The target was phospholipase A2 from Engystomops pustulosus.

Target sequence: MFSCLLLLLSLVSVEASGGYPRRFSTMVHEVLNRPLIQYVFYGCQCGWIFGSQIVDEIDRCCLEHRCCQAPIKTDQCKPDTTSYYYTYRNGTLTCDDEDESSCARRSCECDRTAVLCFQRYNYSEVYAKYLNRNKCSGRRPSCPEV

Starting minibinder sequence: MTEEEFEKLFAKYKERMAKIVEGGVDTEEEVEFALDAFEEQFKEAGLNPDQAKILRKALKKKWRELLAERQ

Every structure and every effect on binding described here was computed, and none was measured.

We begin with two mutations in the binder: methionine in place of Lys19, which had grazed the target's Trp48, and glycine in place of Asp36, which had rested against the target's Lys129. In silico, affinity fell far below that of the starting design, our reference. No reliable binding pose emerged. Glycine may have loosened the second helix while removing an acid beside a lysine, though either mutation could have been responsible.

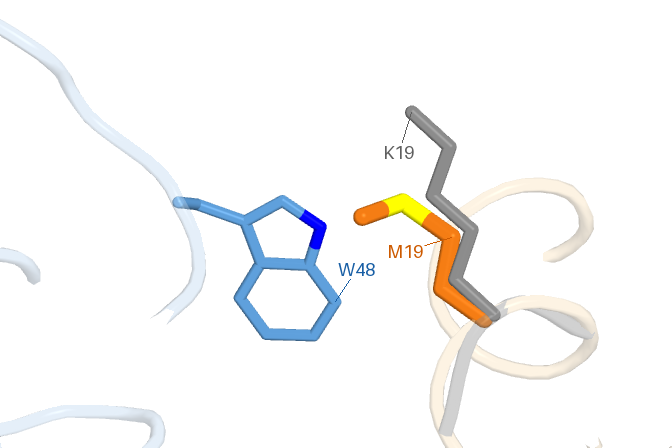
Methionine in place of Lys19 near the target's Trp48, overlaid on the earlier pose, with the old side chain gray, the new one orange and the target blue. Throughout, dashed lines are the polar contacts of just the one model drawn; the text follows the consensus of the predictions, so the two can differ.

Next came leucine in place of Phe33 and tyrosine in place of Ala34. Both original residues had touched the target's Ile37 and Phe41, and Phe33 also reached its Gln38 and Lys129. Predicted engagement waned sharply. The model could not place this variant with confidence, perhaps because a broad ring was lost at one position and bulk was forced into the next.

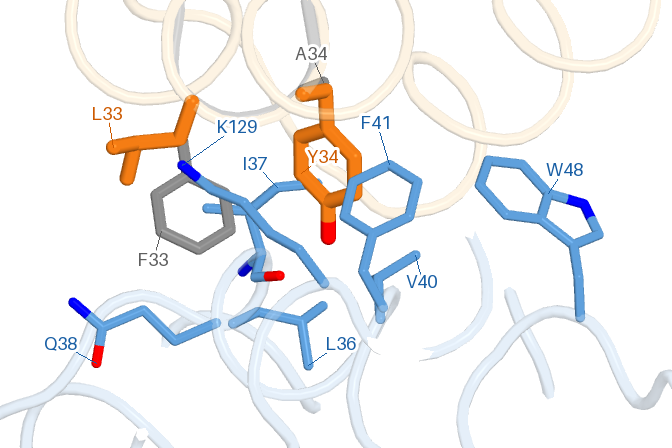
Leucine at 33 and tyrosine at 34, overlaid on the earlier pose, around the target's Ile37, Gln38, Phe41 and Lys129.

Another variant put isoleucine in place of Arg16, which had lain against the target's Trp48, and valine in place of Ala34, beside the target's Ile37 and Phe41. Introducing them brought a steep decline in modelled binding. The pose was uncertain. Valine is branched and a poorer helix former than alanine, so it may have fitted badly, but it was not tested alone.

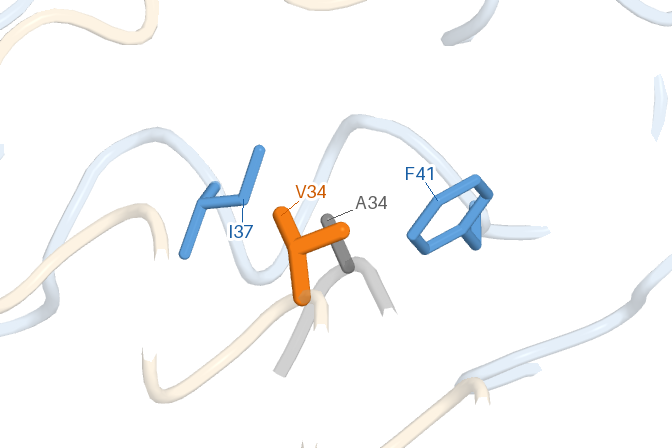
Valine in place of Ala34, by the target's Ile37 and Phe41.

Then we had glutamate in place of Gly24, a loop residue brushing the target's Arg23 and Ser25, with tryptophan in place of Asp36, the neighbor of the target's Lys129. All told, this variant was predicted to bind more weakly. No dependable pose was found; the loop may have needed glycine's flexibility, or the lysine may have preferred an acid.

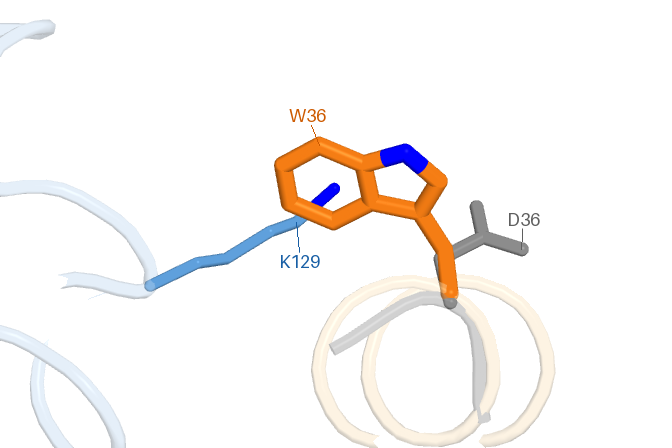
Tryptophan in place of Asp36 near the target's Lys129, overlaid on the earlier pose.

Glutamate in place of Phe33, whose ring spanned the target's Ile37, Gln38, Phe41 and Lys129, was paired with tyrosine in place of Phe38, which had met the target's Phe41 and Trp48. The computed grip was far looser than before. There was no trustworthy pose, but both mutations added polarity against largely greasy surfaces, a plausible cost.

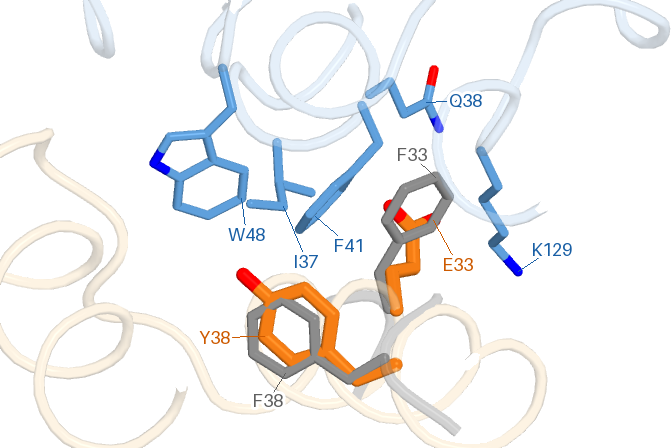
Glutamate at 33 and tyrosine at 38, overlaid on the earlier pose, with the target's Ile37, Gln38, Phe41, Trp48 and Lys129.

Arginine in place of Glu44 changed a residue that had only skimmed the target's Asn132 and Arg133. This variant was predicted to bind less avidly than the reference. Its placement was unresolved, though a positive charge near the target's arginine could have been repelled.

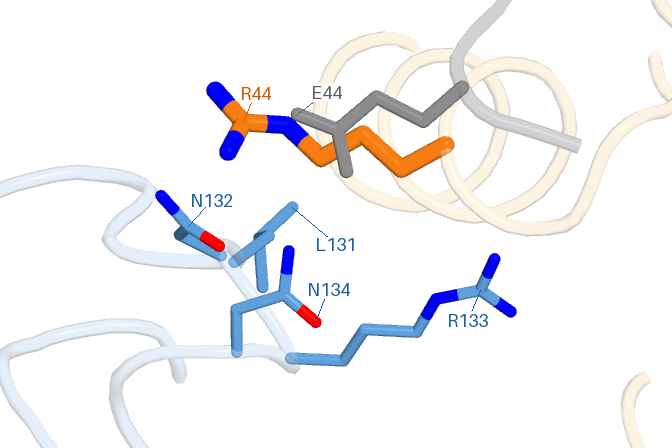
Arginine in place of Glu44, near the target's Asn132 and Arg133.

Tyrosine in place of Gly24, at the fringe of the target's Arg23 and Ser25, came with glutamate in place of Phe33, over the target's Ile37 and Phe41. In silico, the pair lowered affinity greatly. Again no convincing pose appeared. The glutamate had now featured in two heavy losses, which cast suspicion on it without clearing its partners.

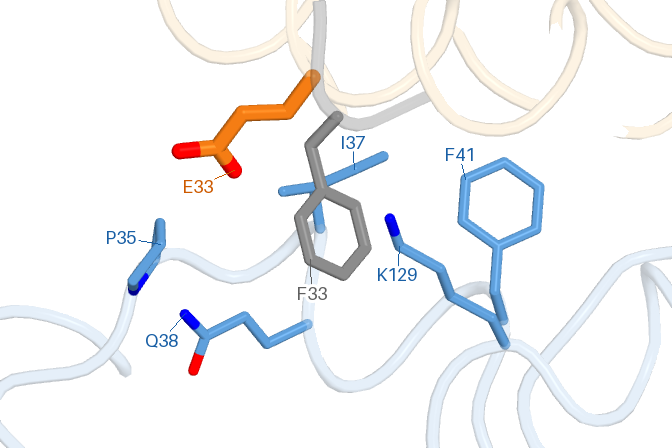
Glutamate in place of Phe33, facing the target's Ile37, Gln38, Phe41 and Lys129.

Now consider alanine in place of Arg16, against the target's Trp48, and asparagine in place of Arg70, whose charge had sat near the target's Arg23. Modelled engagement persisted essentially unchanged, and the reference stayed. Alanine still touched Trp48, while asparagine made no lasting contact. Apparently neither arginine was essential, unless opposing effects cancelled.

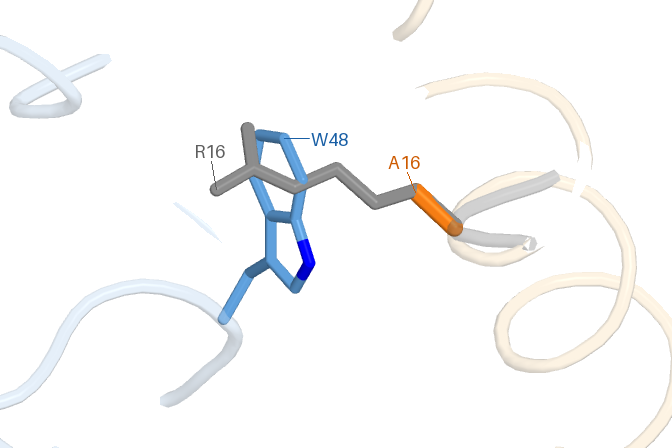
Alanine in place of Arg16 by the target's Trp48, with the old binder overlaid on the new pose.

Glycine in place of Val25, a loop residue resting on the target's Ile37, accompanied alanine in place of Arg70, near the target's Arg23. What came out was a decline in predicted binding. The pose was unreliable. Since Arg70 had just seemed dispensable, losing valine's hydrophobic contact was the likelier cause.

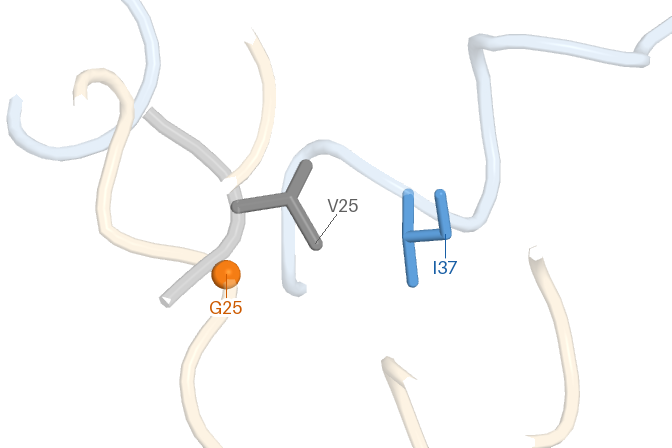
Glycine in place of Val25, beside the target's Ile37.

Methionine in place of Gly23 came on its own, at the end of the first helix, where glycine had scarcely reached the target's Ser25 and Leu36. All told, the variant was computed to bind more strongly, and it became the reference. Methionine lay against the target's Val40, and its backbone hydrogen-bonded to the target's Ser25. A flexible, nonpolar side chain had probably filled space that glycine left empty.

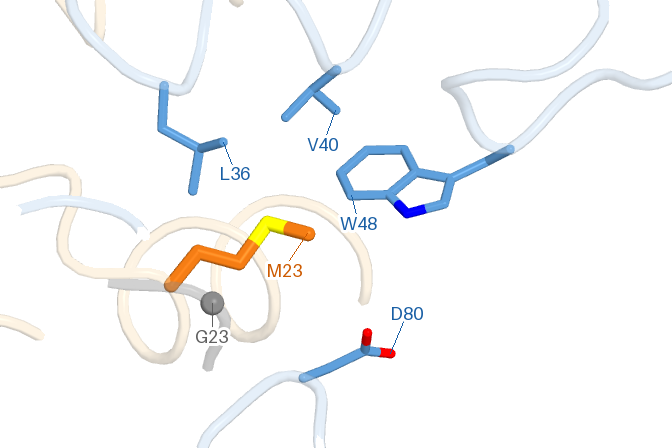
Methionine in place of Gly23, among the target's Leu36, Val40, Trp48 and Asp80.

Onto that design went alanine in place of Val21, which had grazed the target's Arg23, and methionine in place of Phe33, which covered the target's Ile37, Gln38, Phe41 and Lys129. The predicted grip was much looser. Alanine made no persistent contact, and methionine kept only Ile37 and Gln38. The binder also lost a salt bridge from Asp36 to the target's Lys129, and the packing of Gln41 on the target's Leu131. The ring may have been keeping this helix seated.

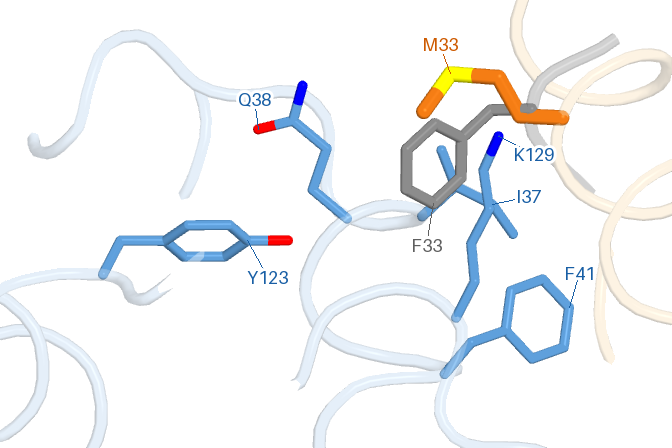
Methionine in place of Phe33, with the target's Ile37, Gln38, Phe41 and Lys129.

Histidine in place of Phe33, on that same patch, was combined with tyrosine in place of Phe38, next to the target's Phe41 and Trp48. This variant was expected to bind far less avidly than the reference. It could not be placed securely. Histidine's ring may have been too small and polar, although the tyrosine could have shared the blame.

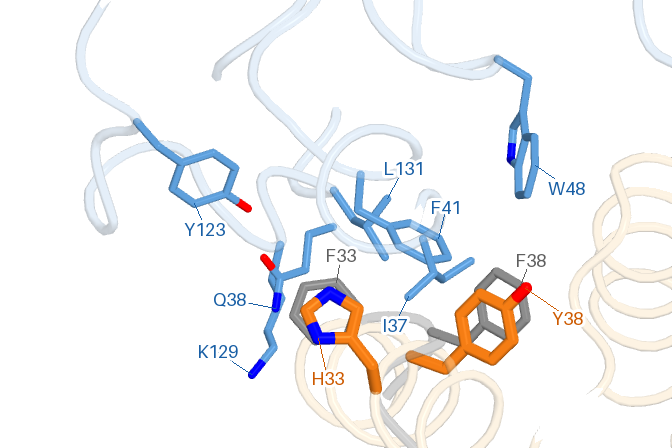
Histidine at 33 and tyrosine at 38, near the target's Ile37, Gln38, Phe41, Trp48 and Lys129.

Isoleucine in place of Phe33 then altered that broad contact alone. In silico, it lowered affinity. Isoleucine touched only the target's Ile37. The binder's Asp36 and Ala37 lost hold of the target's Lys129, and its Gln41 lost a hydrogen bond to the backbone of the target's Leu131. Hydrophobicity seemed insufficient without the reach of a flat ring.

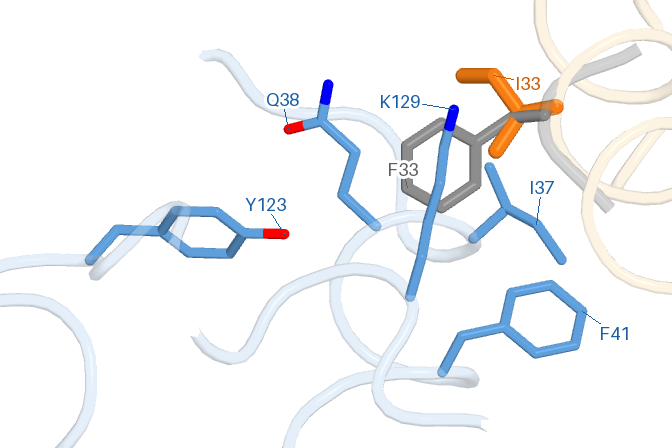
Isoleucine in place of Phe33, with the target's Ile37, Gln38, Phe41 and Lys129.

Leucine in place of Phe38, which had touched the target's Phe41 and Trp48, came with isoleucine in place of Glu44, by now resting on the target's Arg133. Predicted engagement held about level, so neither was kept. Leucine retained Phe41, isoleucine only brushed the target's Asn132 and Arg133, and the binder's Met23 slipped off the target's Val40. The contacts did not explain why these losses cost so little.

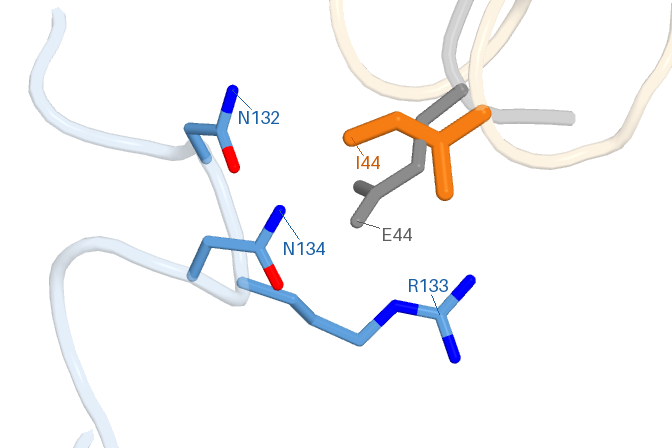
Isoleucine in place of Glu44, near the target's Asn132, Arg133 and Asn134.

Next were leucine in place of Arg16, on the target's Trp48, and tyrosine in place of Phe33, across the target's Ile37, Gln38, Phe41 and Lys129. Introducing them improved modelled binding, and both joined the reference. Leucine just grazed Trp48, while tyrosine preserved the phenylalanine's contacts. Its hydroxyl may have suited the patch's polar rim, or leucine may have helped the first helix; the credit could not be divided.

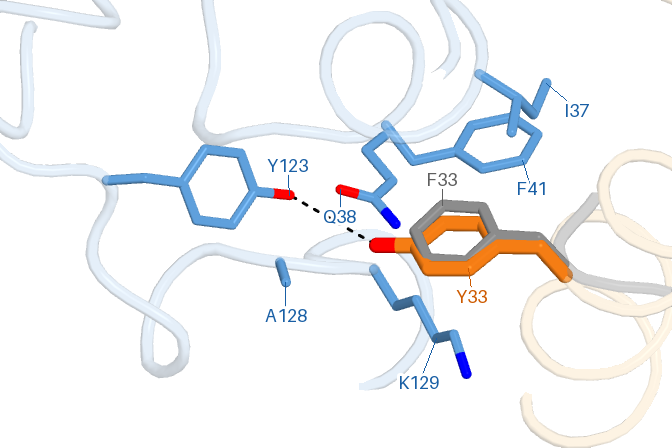
Tyrosine in place of Phe33, among the target's Ile37, Gln38, Phe41, Tyr123 and Lys129.

Aspartate in place of Glu22 shortened a residue whose backbone had hydrogen-bonded to the target's Arg23. All told, the variant was predicted to bind no differently, and it was not retained. The bond survived, presumably because it did not depend on side-chain length.

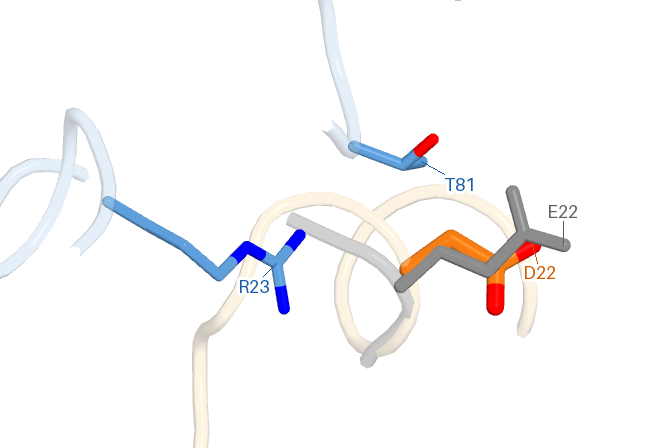
Aspartate in place of Glu22, by the target's Arg23 and Thr81.

Tryptophan in place of Phe38, which in this reference met the target's Phe41 and Leu131, was joined by serine in place of Asn48, a loop residue with no consistent target contact. The computed grip was tighter than before, and both mutations were carried forward. Tryptophan packed against Phe41, serine stayed clear of the target, and the binder's Met23 lost a contact with the target's Trp48. The larger ring may have covered Phe41 better, but the contacts did not account for the gain, and serine could have contributed.

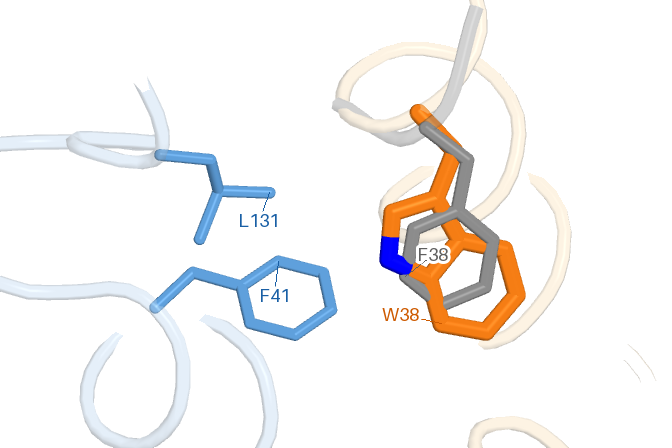
Tryptophan in place of Phe38, with the target's Phe41 and Leu131.

Arginine in place of Glu7, which had no regular contact with the target, came with glutamate in place of Tyr33, over the target's Ile37, Gln38, Phe41 and Lys129. The variant was expected to bind much less avidly than the reference. Arginine made no contact that lasted, and glutamate retained only Ile37. Losing the ring was the probable cause, as with the earlier glutamates here.

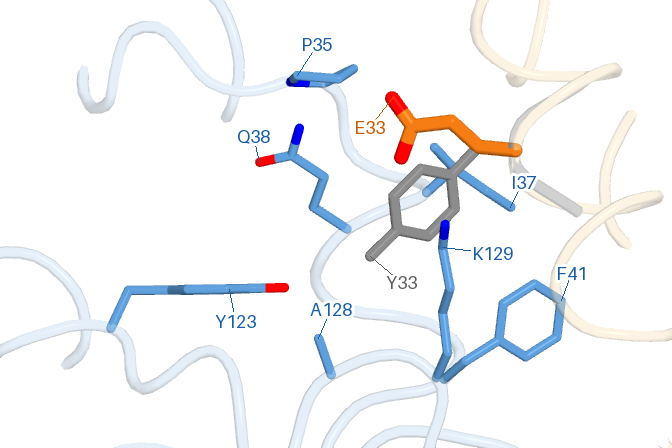
Glutamate in place of Tyr33, facing the target's Ile37, Gln38, Phe41 and Lys129.

Glutamine in place of Met23 replaced a residue that had leaned on the target's Val40 and hydrogen-bonded through its backbone to the target's Arg23. In silico, affinity dropped. The backbone bonded to the target's Ser25 instead, and the Val40 contact disappeared. Since the two side chains are similar in length, methionine's nonpolar character was probably what mattered.

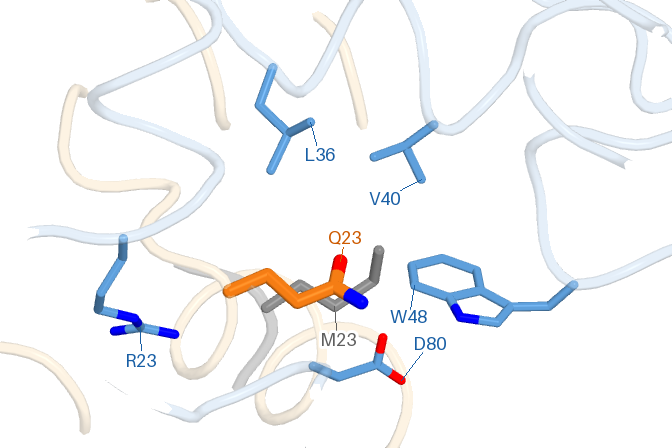
Glutamine in place of Met23, near the target's Arg23, Leu36, Val40 and Trp48.

The best design therefore carried Leu16, Met23, Tyr33, Trp38 and Ser48. It was predicted to bind far better than the starting design, with a confidently modelled interface.

Final sequence: MTEEEFEKLFAKYKELMAKIVEMGVDTEEEVEYALDAWEEQFKEAGLSPDQAKILRKALKKKWRELLAERQ

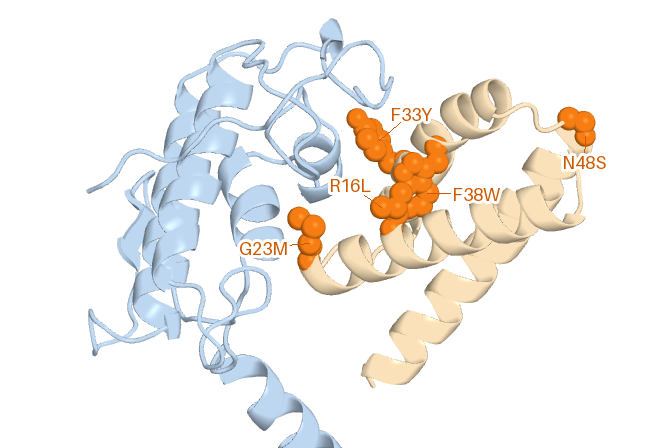
The final complex, with the target pale blue, the binder pale orange and the side chains that differ from the start as orange spheres.

So what did this target want? The predictions favored hydrophobic coverage of its Ile37, Val40, Phe41 and Trp48. On the binder, that meant phenylalanine or tyrosine at 33, reaching from the target's Ile37 to its Lys129, and a nonpolar side chain such as methionine at 23, against the target's Val40. Position 38 took a large hydrophobic residue against the target's Phe41, with tryptophan in the best design. The binder's Leu16, Lys19 and Ile20 covered the target's Trp48, its Val25 and Glu30 flanked the target's Ile37, and its small Ala34 and Ala37 sat against the target's Phe41. Hydrogen bonds at the edges ran from the binder's backbone at 22 and 23 to the target's Arg23, and from its Gln41 to the backbone of the target's Leu131.

The predictions argued against an aliphatic or charged residue at 33, glutamine at 23 and arginine at 44. More tentatively, because these mutations came only in pairs, they disfavored enlarging Ala34, putting histidine at 33 or tyrosine at 38, and replacing Gly24, Val25 or Asp36.